# Fitting a nanobody to the helices of a lactose transport protein

A helical surface that mixes polar and greasy side chains sets a binder two chemical tasks. It must cover exposed carbon closely, and it must offer partners to the polar groups it takes out of water. The surface here belongs to the lactose-specific IIa component of the phosphotransferase system (PTS) from Bacillota, and the binder is a 112-residue nanobody.

Target: MEELMLEAFKIISEAGNASASFLKAVAAAENECFEEAEVQLHTGNESLVAAHQLQTRLLQKEASGCVSEYSLIMVHAQDHLMDAILLKDMANSIIKLNRKVAALTEAVQLQN

Starting nanobody: EVQLVESGGGLVQAGGSLRLSCVASGITFDNYDMAWYRQPPGNERDWVATIVGGDKFYADSVKGRFTVSRDNAKNTLYLQMNSLEPEDTATYYCWDILRNIWGQGTLVTVSS

Here is the predicted structure of the unmutated complex.
Amino acid sequence: MEELMLEAFKIISEAGNASASFLKAVAAAENECFEEAEVQLHTGNESLVAAHQLQTRLLQKEASGCVSEYSLIMVHAQDHLMDAILLKDMANSIIKLNRKVAALTEAVQLQN
Amino acid sequence: EVQLVESGGGLVQAGGSLRLSCVASGITFDNYDMAWYRQPPGNERDWVATIVGGDKFYADSVKGRFTVSRDNAKNTLYLQMNSLEPEDTATYYCWDILRNIWGQGTLVTVSS
């Protein structure tokens, strides 16, 4: 069996874990649970770092060998990784926006 | 056109400190994840540290001794290395994860 294929699937799995954590961070921020949102952001970032390390090891192994069959699964793994990175950036922006809304809402209530 | 240039390497005695810099040209660092890797003589590149958003992650071998940081206004990534050991001897590389760009490396030699 292709150990390289299994490692590509591990990249996909870690990227999926990151995406799930980033979505949980957004949901927490929407409920004004900002400490939980930061925990979920950190958890997602751990999964991203793990995925990047796997990607780097795989690229080092590929430099010494055949790439033809392996490159299609790596493209798929890269797609999932790029999706998780985009979701991280969107989650950070949404969380910042929710913090601003929470602060403005409190300021308006105090003025009344 | 897009380049990463590491600097700050050199010869240092065990227990000493060095600060490495990685300056980007042709791009802006804002919102991009960066990493430090090192390649000991005759070995593969090993992960050292990663900065993702506001989070910092470290290999177990450098935790508590190394600190990664970023100055987006200067387009510079830093690695503060304290309590250096001979096992830290390596060529250190910075990596722009999203763009998959590596610098040329800076040599750190830690003597006993």

All structures and binding effects below are computed, so however reasonable they look, none has been measured. Each candidate is built from the reference, the best design so far, and compared with it. Mutations are always in the nanobody, whose residues are numbered sequentially rather than by an antibody scheme. The first reference is the starting design, which has no reliable pose on the target.

1. With p.Asp33Trp in CDR1, predicted affinity falls. A small acid becomes a large aromatic ring, but neither version docks convincingly, so no contact explains the loss. The mutation is dropped.

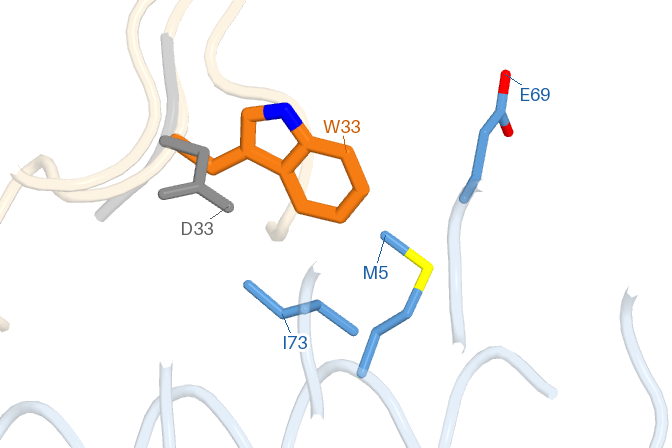
p.Asp33Trp near target Met5, Glu69 and Ile73, with the old binder laid onto the new pose; the old side chain is gray, the new one orange and target residues blue. The close-ups each come from a single predicted structure, whose polar contacts are dashed; some don't hold up in repeat predictions, and the text doesn't count them.

2. The CDR2 mutation p.Asp55Asn leaves predicted affinity about level. It removes a charge while preserving shape, and the pose remains uncertain. The reference keeps Asp55.

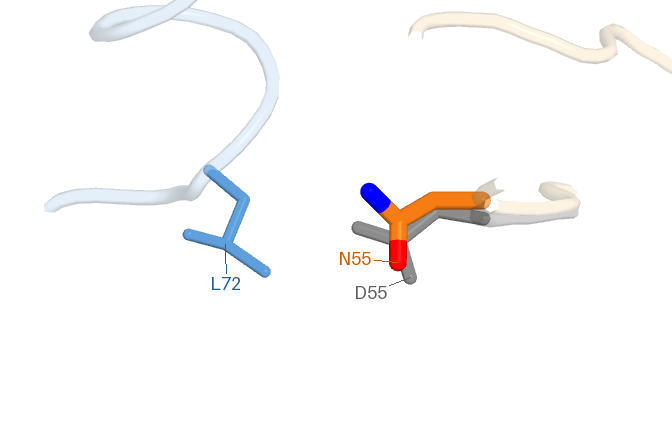
p.Asp55Asn near target Leu72, with the old binder laid onto the new pose.

3. Carrying p.Asn31Phe in CDR1, this candidate underperforms in silico. Replacing an amide with a hydrophobic ring produces no dependable interface to interpret, and Asn31 stays.

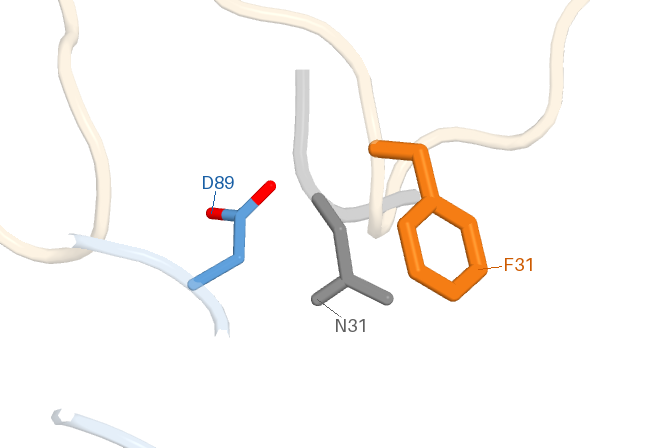
p.Asn31Phe with target Asp89.

4. After p.Phe57Tyr in CDR2, predicted affinity falls. The only addition is a hydroxyl, and without a settled pose its cost cannot be traced to a contact. Phe57 is retained.

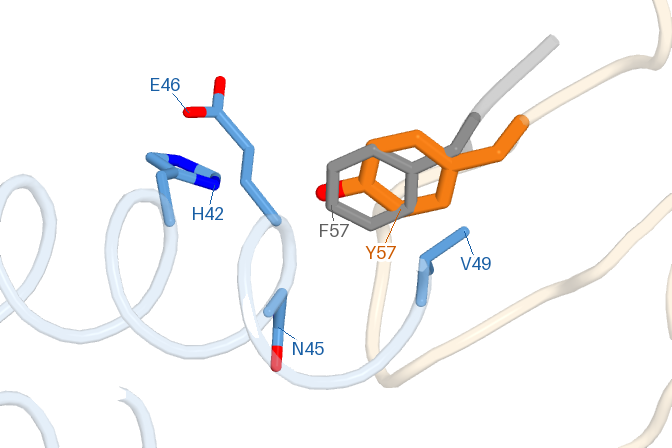
p.Phe57Tyr with target His42, Asn45, Glu46 and Val49.

5. Together, p.Asn31Gly in CDR1 and p.Val52Leu in CDR2 underperform in silico. One removes a side chain and the other lengthens one. Docking stays unresolved, neither can be blamed individually, and both are discarded.

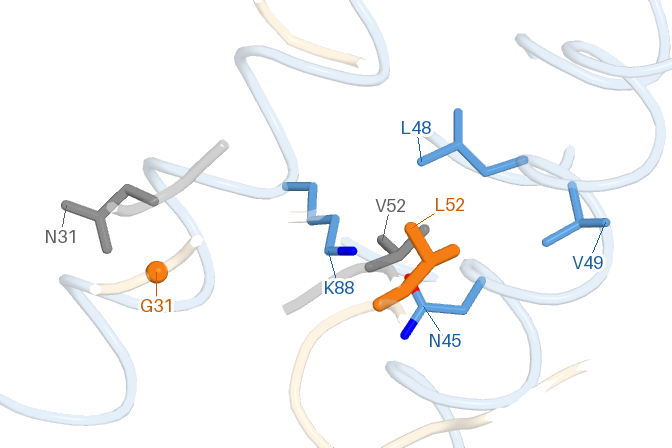
p.Val52Leu and p.Asn31Gly with target Asn45, Leu48, Val49 and Lys88.

6. With p.Ile97Tyr in CDR3, predicted affinity rises sharply. A well-defined pose appears, with Tyr97 lying against target His52. A flat aromatic ring plausibly suits the histidine better than a branched aliphatic chain does. In this pose the nanobody's Val52 touches target Asn45, Val49 and Lys88, while its Asp55 hydrogen-bonds to target His42 and Asn45. This candidate becomes the reference.

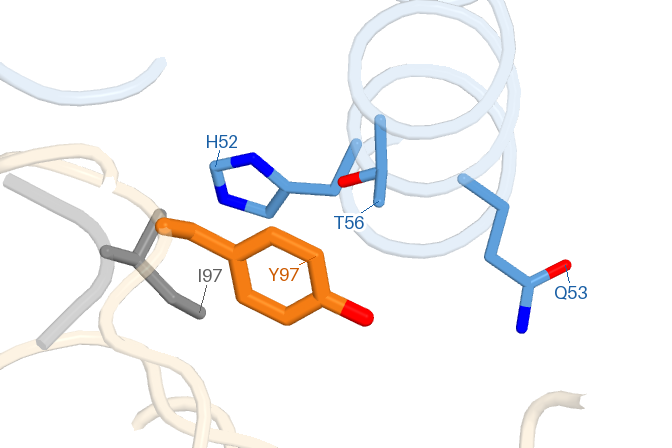
p.Ile97Tyr with target His52, Gln53 and Thr56.

7. Two CDR2 mutations, p.Val52Ile and p.Asp55Glu, make predicted affinity fall steeply. Each adds a single carbon, yet the pose becomes unreliable, so the contacts made by Val52 and Asp55 can no longer be counted on. Either mutation could be responsible, and the reference is unchanged.

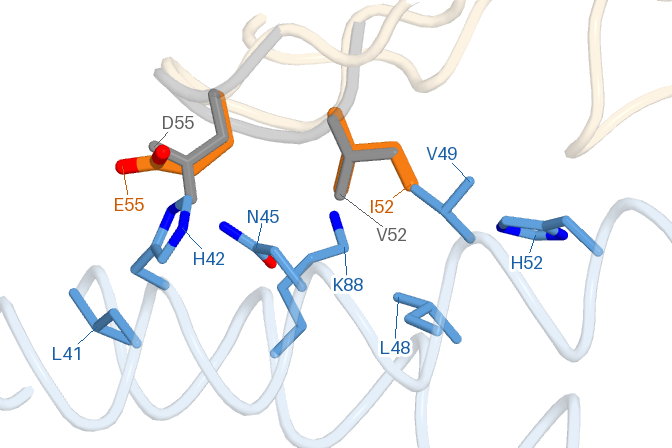
p.Val52Ile and p.Asp55Glu laid onto the earlier pose, with target Leu41, His42, Asn45, Leu48, Val49, His52 and Lys88.

8. Pairing p.Val52Ile with p.Gly53Ser, also in CDR2, outperforms the reference in silico. Ile52 keeps the valine's partners and also reaches target Leu48, a natural match for extra hydrocarbon. Ser53 grazes target Lys88 and Asn92, where glycine had no lasting contact. The nanobody's Trp47 gains target Val49, while Asp55 loses its packing on target Asn45. The credit cannot be divided, but Ile52 is evidently tolerated, which casts suspicion on Glu55 in candidate 7. Both mutations enter the reference.

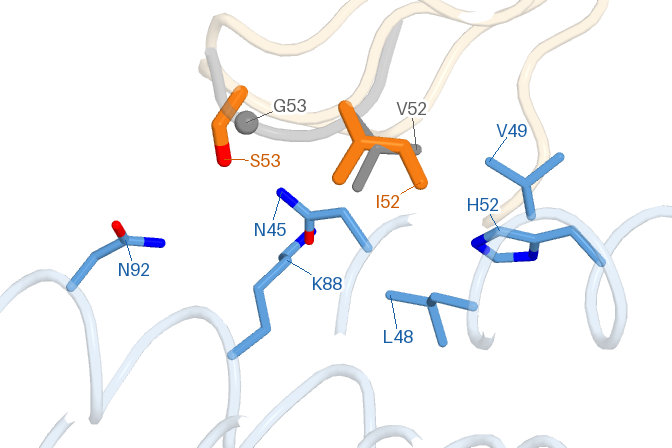
p.Val52Ile and p.Gly53Ser with target Asn45, Leu48, Val49, His52, Lys88 and Asn92.

9. For p.Leu98Val in CDR3, predicted affinity falls. The shorter side chain trades a glancing contact with target Met82 for one with Ile85. Elsewhere, the hydrogen bond to target Thr56 passes from the nanobody's Trp95 to Tyr37, and Ser53 gains one to target Asn92. Ile52 comes away from target Val49, and Asp55 stops packing on target His42. These scattered losses may outweigh the gains, and Leu98 stays.

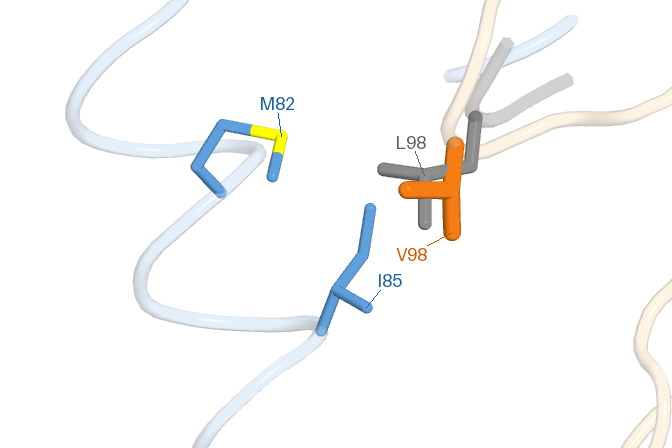
p.Leu98Val with target Met82 and Ile85.

10. The CDR1 mutation p.Asp33Ser underperforms badly in silico. In the reference, Asp33 hydrogen-bonds to and rests against target His52 while forming a salt bridge with target Lys88. Serine is shorter and uncharged, and with it no trustworthy pose remains. This single change suggests that the carboxylate anchors the interface, and Asp33 is kept.

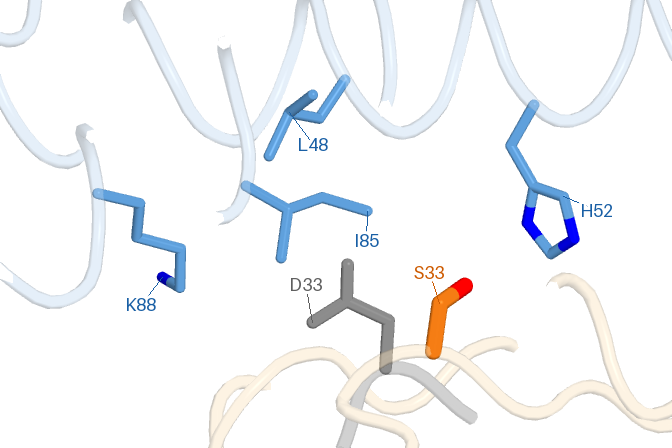
p.Asp33Ser with target Leu48, His52, Ile85 and Lys88.

11. This candidate combines p.Tyr32Gly in CDR1, p.Phe57Trp in CDR2, and p.Leu98Val and p.Asn100Leu in CDR3, and predicted affinity rises. Position 32 has no steady contact before or after. Trp57 covers target Asn45, Glu46 and Val49 as phenylalanine did, but misses His42. Val98 now sits firmly against target Ile85, and Leu100 takes over the asparagine's contact with target Leu59, a better hydrophobic match. The nanobody's Arg45 gains a backbone hydrogen bond to target Gln60, while its Trp47 and Thr50 lose their packing on target Val49. No one mutation can claim the gain, and since Val98 alone was unfavorable, context probably matters. All four join the reference.

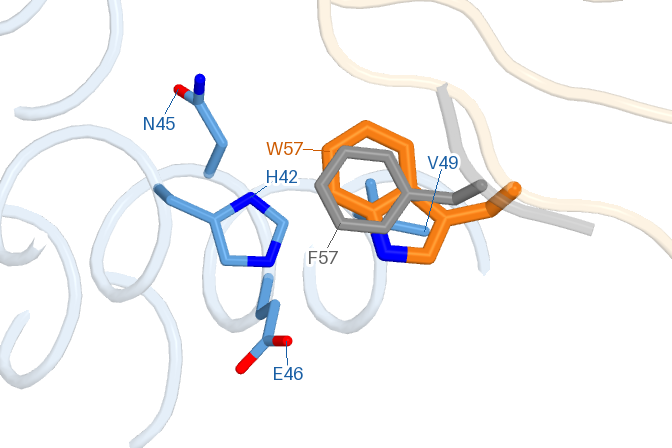
p.Phe57Trp with target His42, Asn45, Glu46 and Val49.

12. With p.Asn31Trp and p.Asp33Trp in CDR1, predicted affinity falls a long way, and the pose becomes uncertain. Asn31 only brushed target Lys88, whereas Asp33 paired with that lysine and with target His52. Losing the acid is the likelier cause, although two bulky rings may also crowd the loop. Neither is kept.

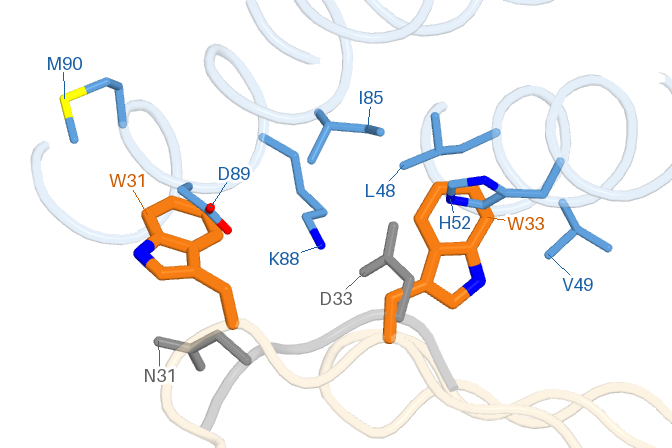
p.Asp33Trp and p.Asn31Trp laid onto the earlier pose, with target Leu48, Val49, His52, Ile85, Lys88, Asp89 and Met90.

13. Combining p.Asp55Phe in CDR2 with p.Leu100Arg in CDR3 underperforms by a wide margin in silico. Phenylalanine cannot replace the hydrogen bonds from Asp55 to target His42 and Asn45, and arginine brings charge where Leu100 met target Leu59. Either mismatch could explain why no credible pose survives, and both are set aside.

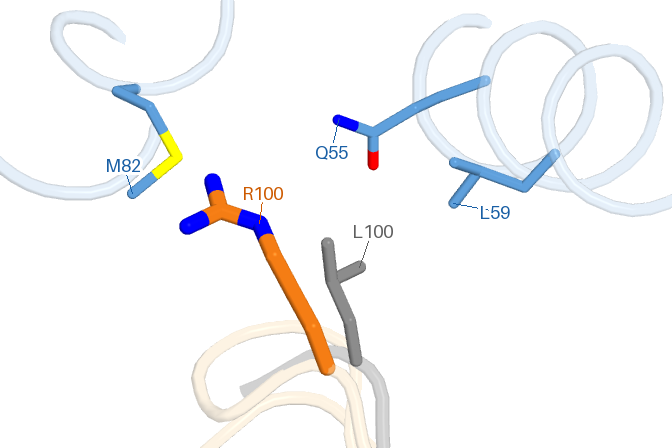
p.Leu100Arg laid onto the earlier pose, with target Gln55, Leu59 and Met82.

14. On its own, p.Asp55Met in CDR2 makes predicted affinity fall heavily. A long, largely nonpolar chain replaces the partner of target His42 and Asn45, and docking is again unreliable. The position appears to need a compact polar group, so Asp55 remains.

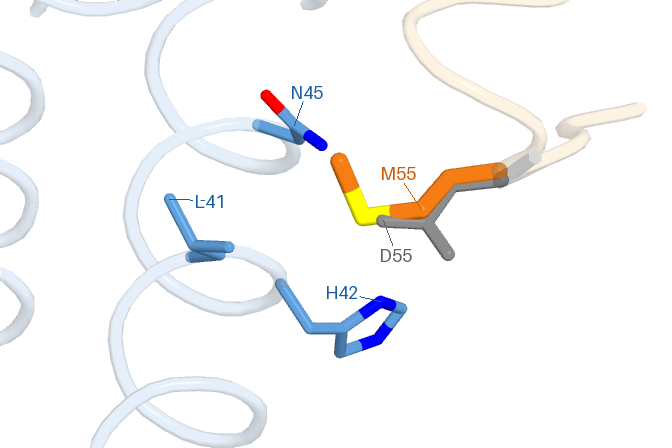
p.Asp55Met laid onto the earlier pose, with target Leu41, His42 and Asn45.

15. The candidate with p.Asp33His in CDR1 and p.Thr50Ile in CDR2 falls far below the reference in predicted affinity. His33 keeps the hydrogen bond and packing with target His52 and adds Ile85, but forms no salt bridge. Ile50 presses on target Val49 and Gln53, where threonine only skimmed Val49. Ser53 gains a hydrogen bond to target Lys88, while Ile52 loses that lysine and Leu48. The new contacts seemingly cannot repay the lost charge pair and packing, and the pair is rejected.

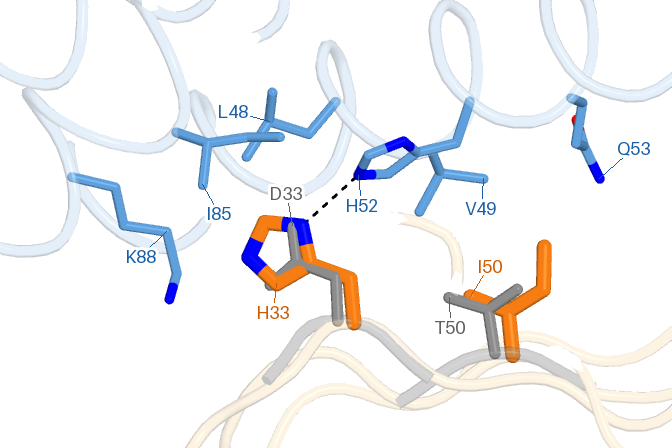
p.Asp33His and p.Thr50Ile with target Leu48, Val49, His52, Gln53, Ile85 and Lys88.

16. Next come p.Asp33Asn in CDR1, p.Ser53Asn in CDR2, and p.Tyr97Phe and p.Leu100Ile in CDR3, which together underperform severely in silico. Asn33 loses the bonds to target His52 and Lys88, merely grazing Ile85 and Lys88. Asn53 lightly touches target Lys88 as well as Asn92. Phe97 keeps target His52 and adds Ile85, while Ile100 loosens on target Leu59 and brushes Gln55 and Gln78. The nanobody's Tyr37 gains hydrogen bonds to target His52 and Thr56, but its Ile52, Asp55 and Trp95 each lose packing. The missing acid is a plausible culprit, though not isolated here. None is carried forward.

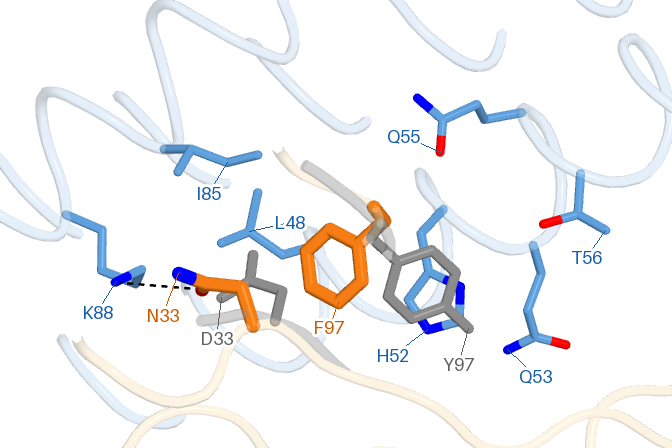
p.Tyr97Phe and p.Asp33Asn with target Leu48, His52, Gln53, Gln55, Thr56, Ile85 and Lys88.

17. With p.Asp55Glu and p.Trp57Arg in CDR2, predicted affinity falls sharply. Glu55 preserves the hydrogen bonds to target His42 and Asn45, and Ser53 adds one to target Asn92. However, Arg57 makes only faint contact with target Glu46 and Val49, and both it and Ile52 lose target Asn45. A flexible cation seems a poor substitute for a broad ring, even beside a glutamate, though Glu55 may share the blame. The reference stands.

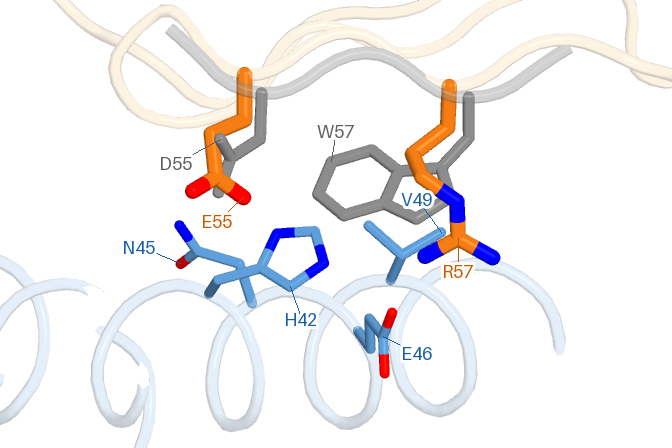
p.Trp57Arg and p.Asp55Glu with target His42, Asn45, Glu46 and Val49.

18. Making p.Asp33Thr in CDR1 alongside p.Ser53Gly in CDR2 produces a large fall in predicted affinity. Thr33 still lies against target His52 but makes neither the hydrogen bond nor the salt bridge. Gly53 gives up a light touch on target Asn92, and the pose shifts. Since earlier references docked with Gly53, the lost acid is the stronger suspect. Both are dropped.

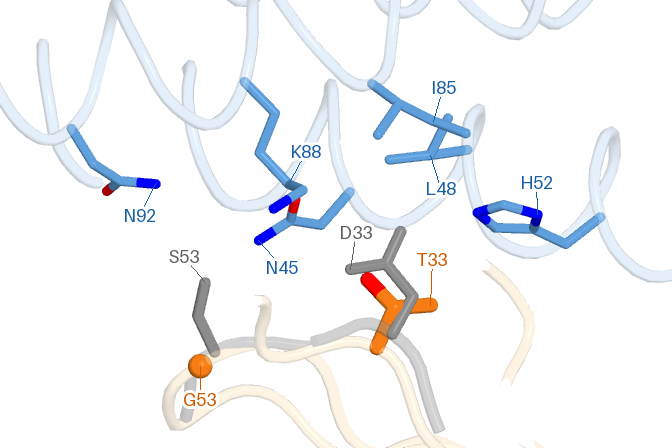
p.Asp33Thr and p.Ser53Gly with target Asn45, Leu48, His52, Ile85, Lys88 and Asn92.

19. The combination of p.Asp55Glu in CDR2 and p.Tyr97Ile in CDR3 underperforms greatly in silico. Glu55 keeps the aspartate's partners, and Ile97 still meets target His52. Ser53 gains a hydrogen bond to target Asn92, while Asp33 loses its packing on target His52. Such modest differences do not explain so large a drop, although it fits both the benefit of Tyr97 in candidate 6 and the poor showing of every Glu55 candidate. Neither is adopted.

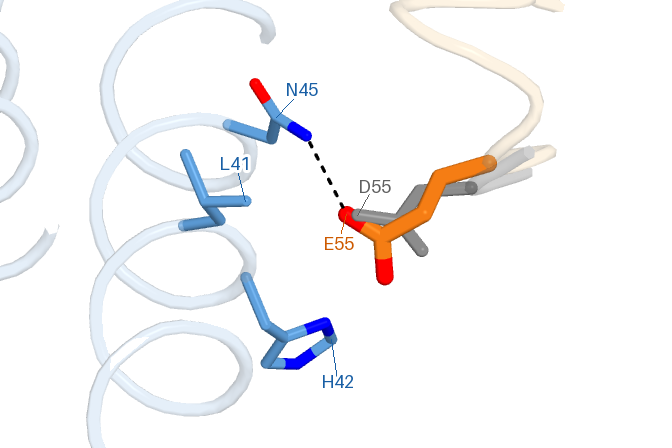
p.Asp55Glu with target Leu41, His42 and Asn45.

The best design overall is candidate 11, which has a confidently modelled interface and far higher predicted affinity than the start. It carries p.Tyr32Gly, p.Val52Ile, p.Gly53Ser, p.Phe57Trp, p.Ile97Tyr, p.Leu98Val and p.Asn100Leu.

Final nanobody: EVQLVESGGGLVQAGGSLRLSCVASGITFDNGDMAWYRQPPGNERDWVATIISGDKWYADSVKGRFTVSRDNAKNTLYLQMNSLEPEDTATYYCWDYVRLIWGQGTLVTVSS

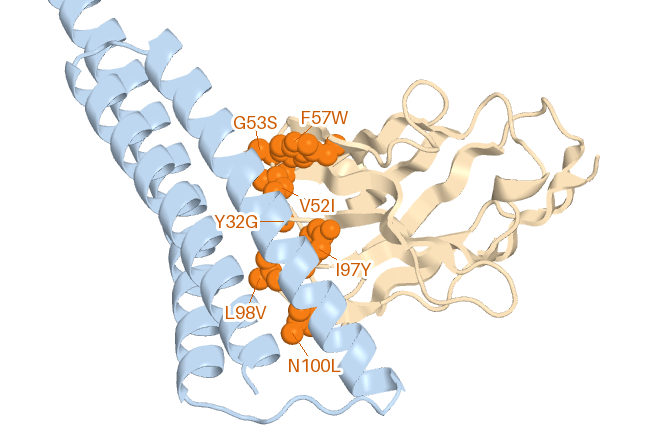
The final complex, with the target pale blue, the nanobody pale orange and side chains that differ from the start as orange spheres.

For this target, the predictions favor two short acids and an aromatic ring on the nanobody. Asp33 bridges target His52 and Lys88, Asp55 hydrogen-bonds to target His42 and Asn45, and Tyr97 lies against target His52. Each is supported by a single-mutation comparison.

Around them, the models prefer hydrophobic cover, though this evidence comes from combined mutations. The nanobody's Ile52 fits against target Asn45, Leu48, Val49 and Lys88, and its Trp57 spans target Asn45, Glu46 and Val49. Val98 meets target Ile85, and Leu100 meets target Leu59. Unmutated residues complete the interface: the nanobody's Tyr37, Trp95 and Trp102 gather around target Thr56, its Trp47 rests on target Gln53, and its Arg45 makes a backbone hydrogen bond to target Gln60.

The predictions argue against replacing Asp33, putting longer or greasier side chains at nanobody position 55, or returning position 97 to isoleucine. More tentatively, they disfavor arginine at nanobody positions 57 and 100. New contacts elsewhere did not rescue any candidate that gave up Asp33, Asp55 or Tyr97.